Designing a nanobody against a Thermococcus flavodoxin-like protein

Target, a flavodoxin-like domain-containing protein from Thermococcus: MKACVIYATRRGSTKRVAEVIAEELKRMNVEVRLMDVNENPPVEDCDLLILGAPVYYERPLPEIRRFIEFHNGLRGKKVALFILCIAEKFGNAGRCYTERRYLRLMVEPIAGEVVAQKVFEGWIFKENPKTIEEARDWARRLFRLLRREKT

Starting nanobody, numbered sequentially along its chain: EVQLQASGGGFVQPGGSLRLSCAASGAITSNGAMGWFRQAPGKEREFVSAIYLDDPNIHYYADSVKGRFTISRDNSKNTVYLQMNSLRAEDTATYYCAWKNLSYTGSEGVYWGQGTQVTVSS

The two are predicted to dock like this:
Amino acid sequence: MKACVIYATRRGSTKRVAEVIAEELKRMNVEVRLMDVNENPPVEDCDLLILGAPVYYERPLPEIRRFIEFHNGLRGKKVALFILCIAEKFGNAGRCYTERRYLRLMVEPIAGEVVAQKVFEGWIFKENPKTIEEARDWARRLFRLLRREKT
Amino acid sequence: EVQLQASGGGFVQPGGSLRLSCAASGAITSNGAMGWFRQAPGKEREFVSAIYLDDPNIHYYADSVKGRFTISRDNSKNTVYLQMNSLRAEDTATYYCAWKNLSYTGSEGVYWGQGTQVTVSS
């Protein structure tokens, strides 16, 4: 089983979360490819694609959408998605609506099977320990999805 | 090395205004962020506001200060300001400026100023 963690990042926090997810999957004996989306990573040998992007200007970084479109919407693939948002910009009700809107923008170009979605709280100065632990927990849930093979 | 010089603290009555400034010098880059934190006696240091130096339209505020505080930077990308309006007693704290080198993805590359005292009292 091979998981491919592919991230867009501008300021590093999404890369760090992608690294945590990849490390946790490796601890569970999953073969993992971790790559920046701008390196045009191959997808054909991936059993699960895990795509991550930060949100700026009310949308996930467009490199992720361009990558999905370049690969024909990742047809026939299982896809998990995550975003990072700075929580300080949102109230509780506005946060729920806004986060669902941002995730929808990543989902729309996907022709494959979206099996998981997650929003993580981002940071600027100091890494958020809650976010890191949530990323580990989410990686464990993704491992359970990989074990549910369809043959 | 990065050095940060914060200024503009003082005493003010409730409803008053103060403007803090923070100048960064040394090994700074445009791929950075600057911001303000505060710490009241007996409390942990808390985030107040931040701005990206290469794109100042990307800025953030803690919920407790939204609508009252405004962060900005100068054209040189090495000085930031915090305009604090409608001050309340609960804004009383030592205010710390920070600079972050965004080449680091985690908690590394953060530099702190000495802090400036803001006291809001009748």

All structures and effects on binding described here come from computation, not experiment.

1. Q: Binder Y52, in CDR2, rests against target R11 and I124. What does Y52L do? A: Predicted affinity decreases sharply, and the starting design remains the incumbent, the best so far. No reliable binding pose emerges. Leucine is hydrophobic but probably lacks the reach and flat face that tyrosine offers these side chains.

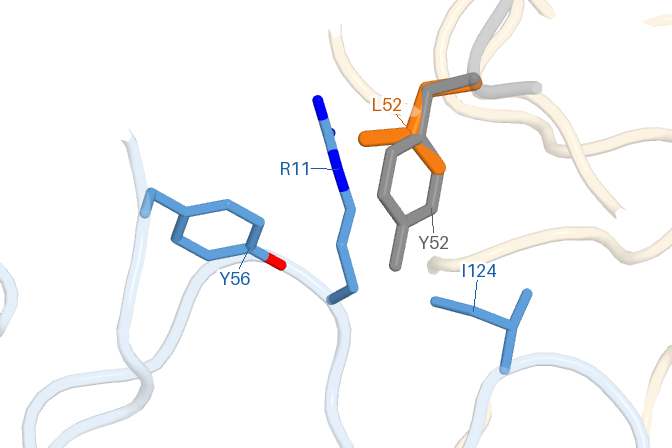
Y52L near target R11, Y56 and I124, with the old side chain gray, the new one orange and target residues blue. Only one of the repeated predictions is pictured each time, with dashes for its possible hydrogen bonds; the text follows the consensus of the predictions, so the two can differ.

2. Q: In CDR3, binder S107 hydrogen-bonds to the backbone of target E127. How does S107D fare? A: Predicted affinity is essentially unchanged, so the incumbent stays. Aspartate keeps the bond and leans on target K126, but the opposite charges bring no evident gain.

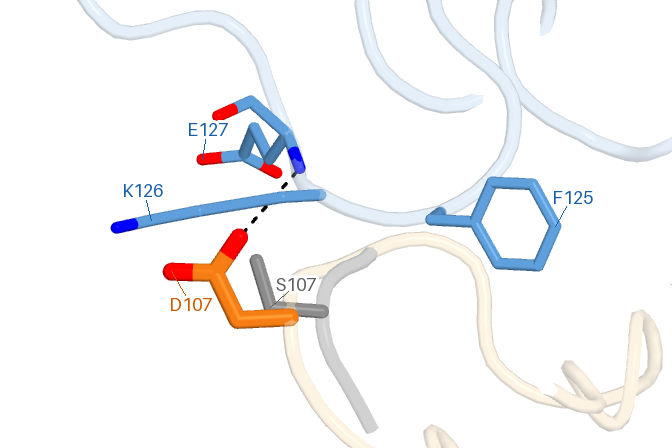
S107D beside target F125, K126 and E127.

3. Q: Can a different ring, through Y52H, take over the binder's packing against target R11 and I124? A: The modelled interface deteriorates badly, and the mutant is dropped. Its placement is uncertain. Histidine is smaller and more polar, suggesting that aromaticity alone is insufficient here.

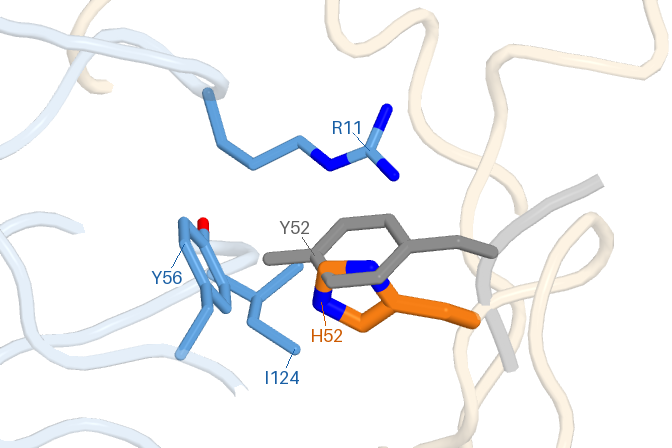
Y52H with target R11, Y56 and I124.

4. Q: Y52I alters the same contact with target R11 and I124, while S103R changes a CDR3 residue with no stable partner. What does the pair do? A: It is expected to hurt greatly and is discarded. No dependable pose results. Losing tyrosine could suffice, given the earlier mutants, but the arginine's effect cannot be separated.

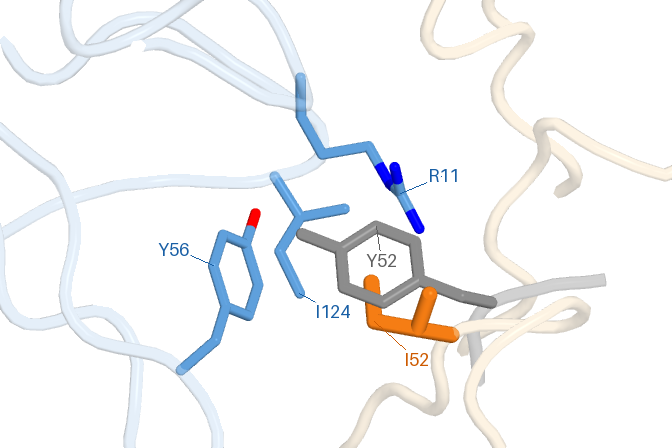
Y52I near target R11, Y56 and I124.

5. Q: Binder K100, in CDR3, lies against target F125. What follows from K100H? A: Predicted affinity falls steeply, leaving the incumbent in place. The complex has no convincing arrangement. Lysine can lay its flexible hydrocarbon stem along a phenyl ring, which the shorter, stiffer histidine may be unable to mimic.

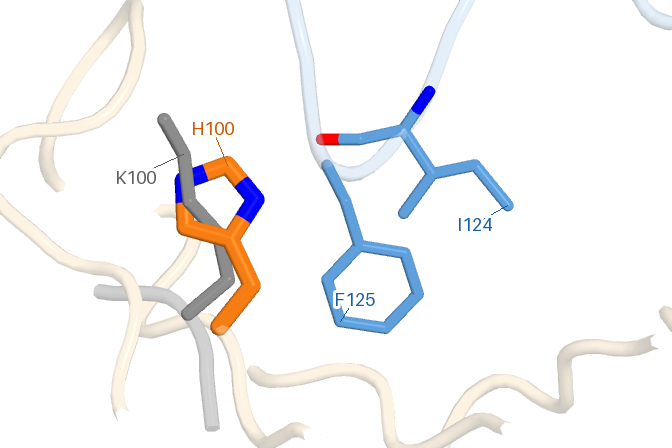
K100H beside target I124 and F125.

6. Q: K100Y offers target F125 a larger aromatic neighbor in place of that lysine stem. How does it compare? A: The modelled interface is far poorer, and K100 stays. No trustworthy pose shows any stacking. Two rings can pair well, but only if the surrounding space allows it.

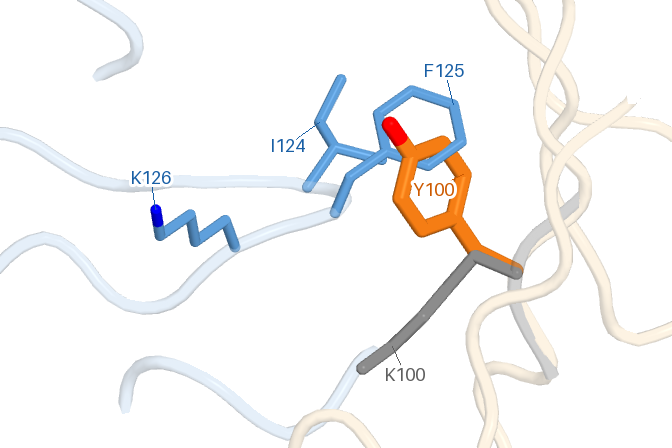
K100Y overlaid on the earlier design's pose, with target I124, F125 and K126.

7. Q: And K100W, which sets the largest ring system where the binder's lysine meets target F125? A: This mutation is also expected to hurt severely and is rejected. The binding geometry is unresolved. All three replacements sacrifice flexibility and a dependable positive charge, and either loss could matter.

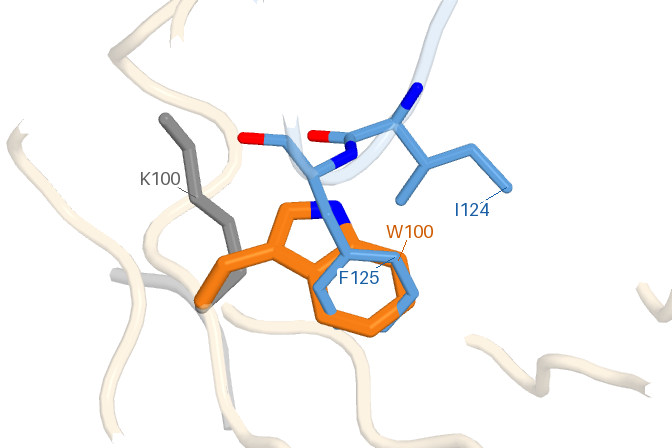
K100W overlaid on the earlier design's pose, with target I124 and F125.

8. Q: Binder D54, in CDR2, forms a salt bridge with target R11, and A98, in CDR3, touches target F125. What happens with D54S and A98R together? A: Predicted affinity drops heavily, and neither is kept. The mutant finds no credible pose. Serine cannot supply the charge pairing and arginine may crowd F125, so either could be responsible.

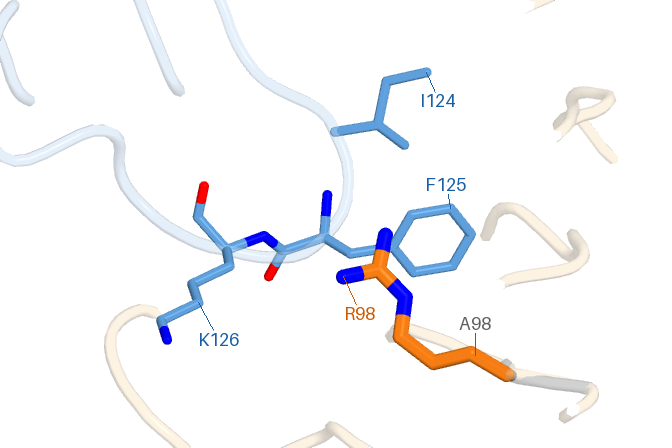
A98R overlaid on the earlier design's pose, with target I124, F125 and K126.

9. Q: Binder N31, in CDR1, has no lasting contact with the target. What does N31W bring? A: Predicted affinity increases, and this mutant becomes the incumbent. W31 packs against target R10 and R11, plausibly because a broad indole suits arginine's flat, charged end. In CDR3, K100 gains a hydrogen bond to the target's F125 backbone, the T105 backbone bonds to target W123, and S107 settles against target K126.

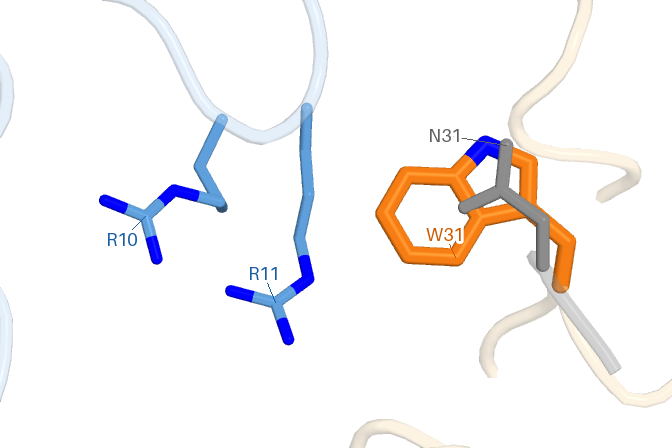
N31W beside target R10 and R11.

10. Q: Nearby in CDR1, binder A33 only grazes target I124 and F125. What is the effect of A33W? A: The modelled interface deteriorates greatly, so A33 is retained. No pose can be assigned with confidence. Alanine already reaches the target, so there is probably little room for an indole.

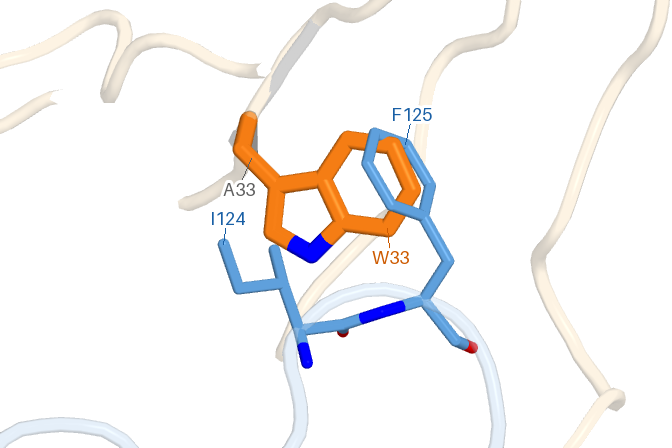
A33W overlaid on the earlier design's pose, with target I124 and F125.

11. Q: Binder G106, in CDR3, brushes target W123, F125, K126 and E127. How does G106S perform? A: It is expected to hurt, and the incumbent stands. Serine makes no stable contact. Binder A33 now packs against target F125, but Y52 leaves target I124, T105 leaves target G12, and K100 loses its hydrogen bond to F125. Glycine may permit a loop shape that serine disfavors.

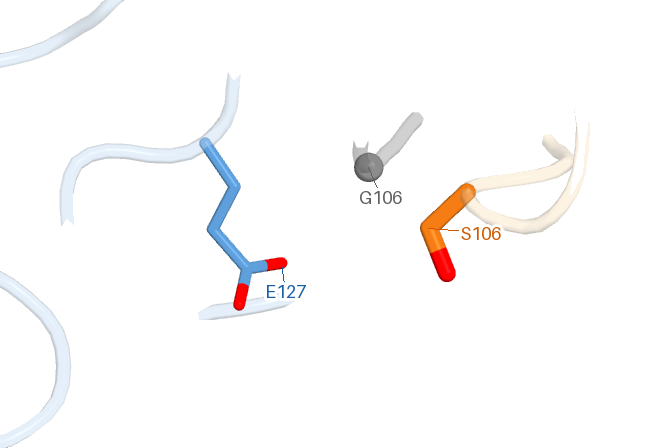
G106S near target E127.

12. Q: In CDR2, D54 pairs with target R11, while D55 hydrogen-bonds to and rests on target Y57. What do D54G and D55N do together? A: Predicted affinity decreases drastically, and both aspartates stay. The pose becomes unreliable. Both mutants lacking D54 fare poorly, consistent with a valuable salt bridge, though neither isolates it.

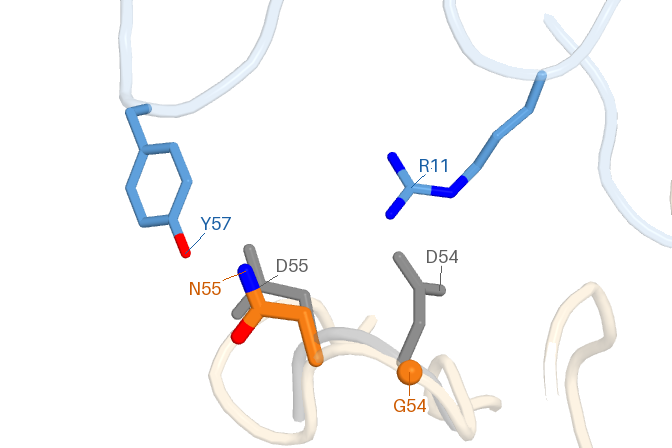
D54G and D55N overlaid on the earlier design's pose, with target R11 and Y57.

13. Q: Binder G35, in CDR1, makes only glancing contact with target F125. What comes of G35W? A: The mutation is expected to do major harm and is set aside. No clear binding mode appears. The absence of a side chain here may be what leaves space for F125.

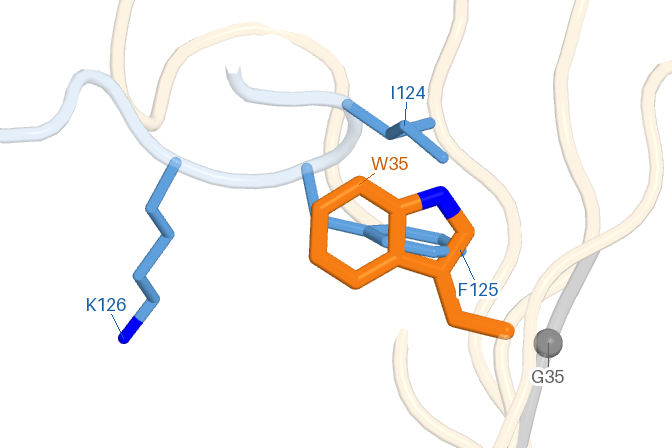
G35W overlaid on the earlier design's pose, with target I124, F125 and K126.

14. Q: Binder A50, in CDR2, sits against target F125. How does the modest enlargement A50L fare? A: The modelled interface worsens dramatically, and alanine remains. The mutant cannot be placed reliably. Leucine matches phenylalanine chemically, so excess bulk is the likelier problem.

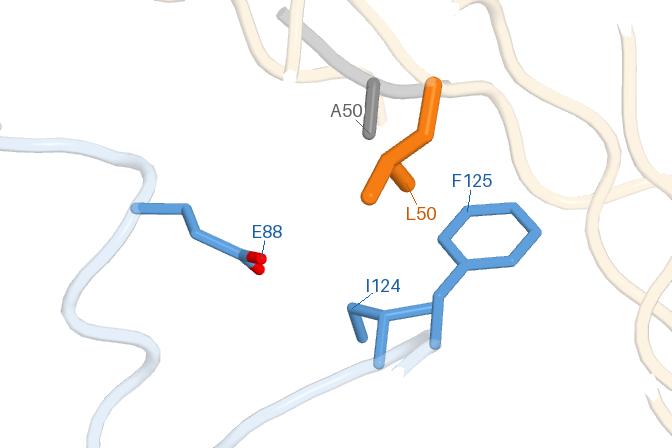
A50L with target E88, I124 and F125.

15. Q: Binder L102, in CDR3, contacts target R11. What does L102Y change? A: The modelled interface improves, giving a new incumbent that carries N31W and L102Y. Tyrosine keeps the R11 packing and hydrogen-bonds to the target's I124 backbone, a dual role that may explain the gain. Binder A50 now reaches target I124, and Y52 trades I124 for target Y56. Meanwhile K100 loses its hydrogen bond to F125, and T105 leaves target G12.

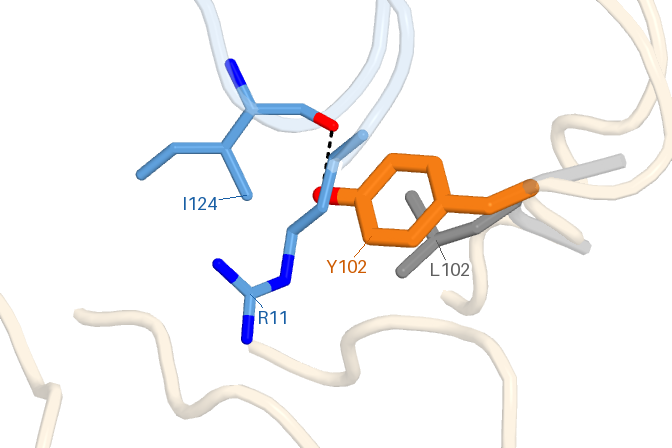
L102Y beside target R11 and I124.

16. Q: In the incumbent, neither G32 in CDR1 nor T105 in CDR3 holds a steady target contact. What results from G32A with T105P? A: Predicted affinity rises, and both join the incumbent. Neither new residue engages the target consistently, so contacts do not explain the gain. Both restrict backbone freedom and might steady their loops, but neither can be credited alone.

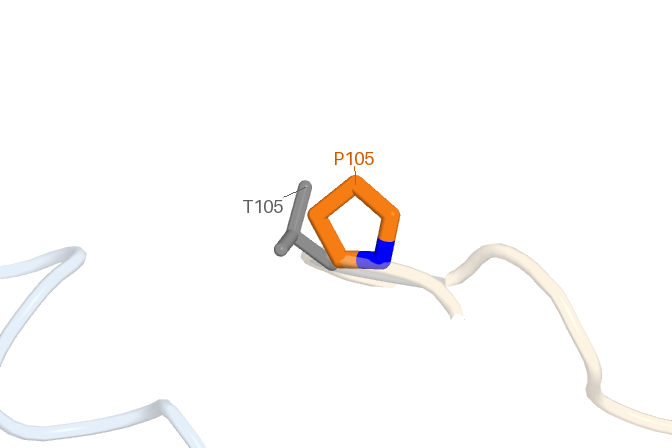
T105P, with no target residue close enough to be drawn.

17. Q: Binder S107 now rests on target K126 and bonds to the target's E127 backbone. What does S107D do in this setting? A: Predicted affinity holds about level, and serine is kept. Aspartate preserves both interactions, while framework F47 loses contact with target E88. The position seems to accept either small polar residue.

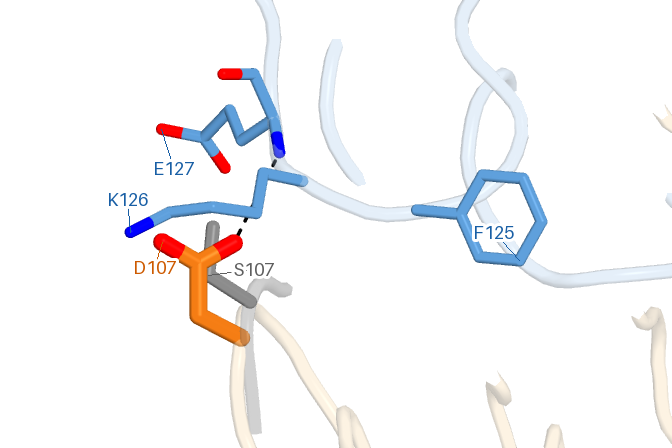
S107D with target F125, K126 and E127.

The best design carries N31W, G32A, L102Y and T105P. Its predicted affinity is far higher than the starting design's, although its modelled interface is only moderately certain.

Final nanobody: EVQLQASGGGFVQPGGSLRLSCAASGAITSWAAMGWFRQAPGKEREFVSAIYLDDPNIHYYADSVKGRFTISRDNSKNTVYLQMNSLRAEDTATYYCAWKNYSYPGSEGVYWGQGTQVTVSS

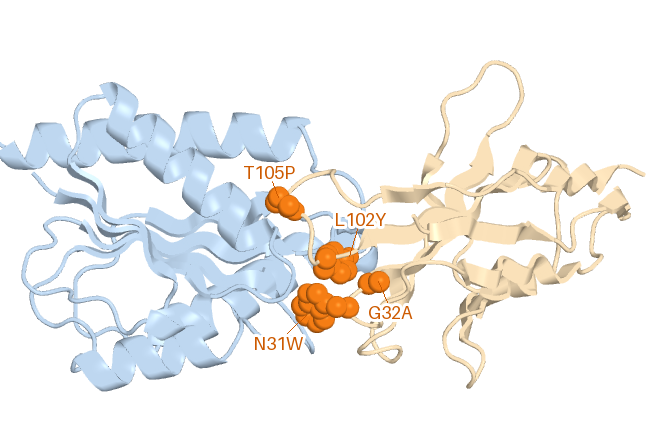
The whole final complex, with the target pale blue, the binder pale orange and side chains that differ from the start as orange spheres.

The predictions favor broad aromatic side chains around the target's loop arginines: binder W31 against R10 and R11, and Y52 and Y102 against R11, with Y102 also bonding to the I124 backbone. They support keeping the CDR2 aspartates, D54 for target R11 and D55 for target Y57, although these are changed only in combinations. Binder I58 covers target Y56 and Y57, and framework F47 and Y60 meet target I124 and residues from I86 to K89, all untested by mutation.

Around target F125, the predictions favor leaving room. Binder F37, A50, A98 and K100 pack against it, and the preferred residues are small at 33, 35, 50 and probably 98, with flexible lysine at 100. Near target K126 and E127, they favor glycine at binder 106 and serine or aspartate at 107, with A32 and P105 together as possible loop supports. They argue against adding bulk or rings around F125 and against replacing Y52 with a smaller side chain.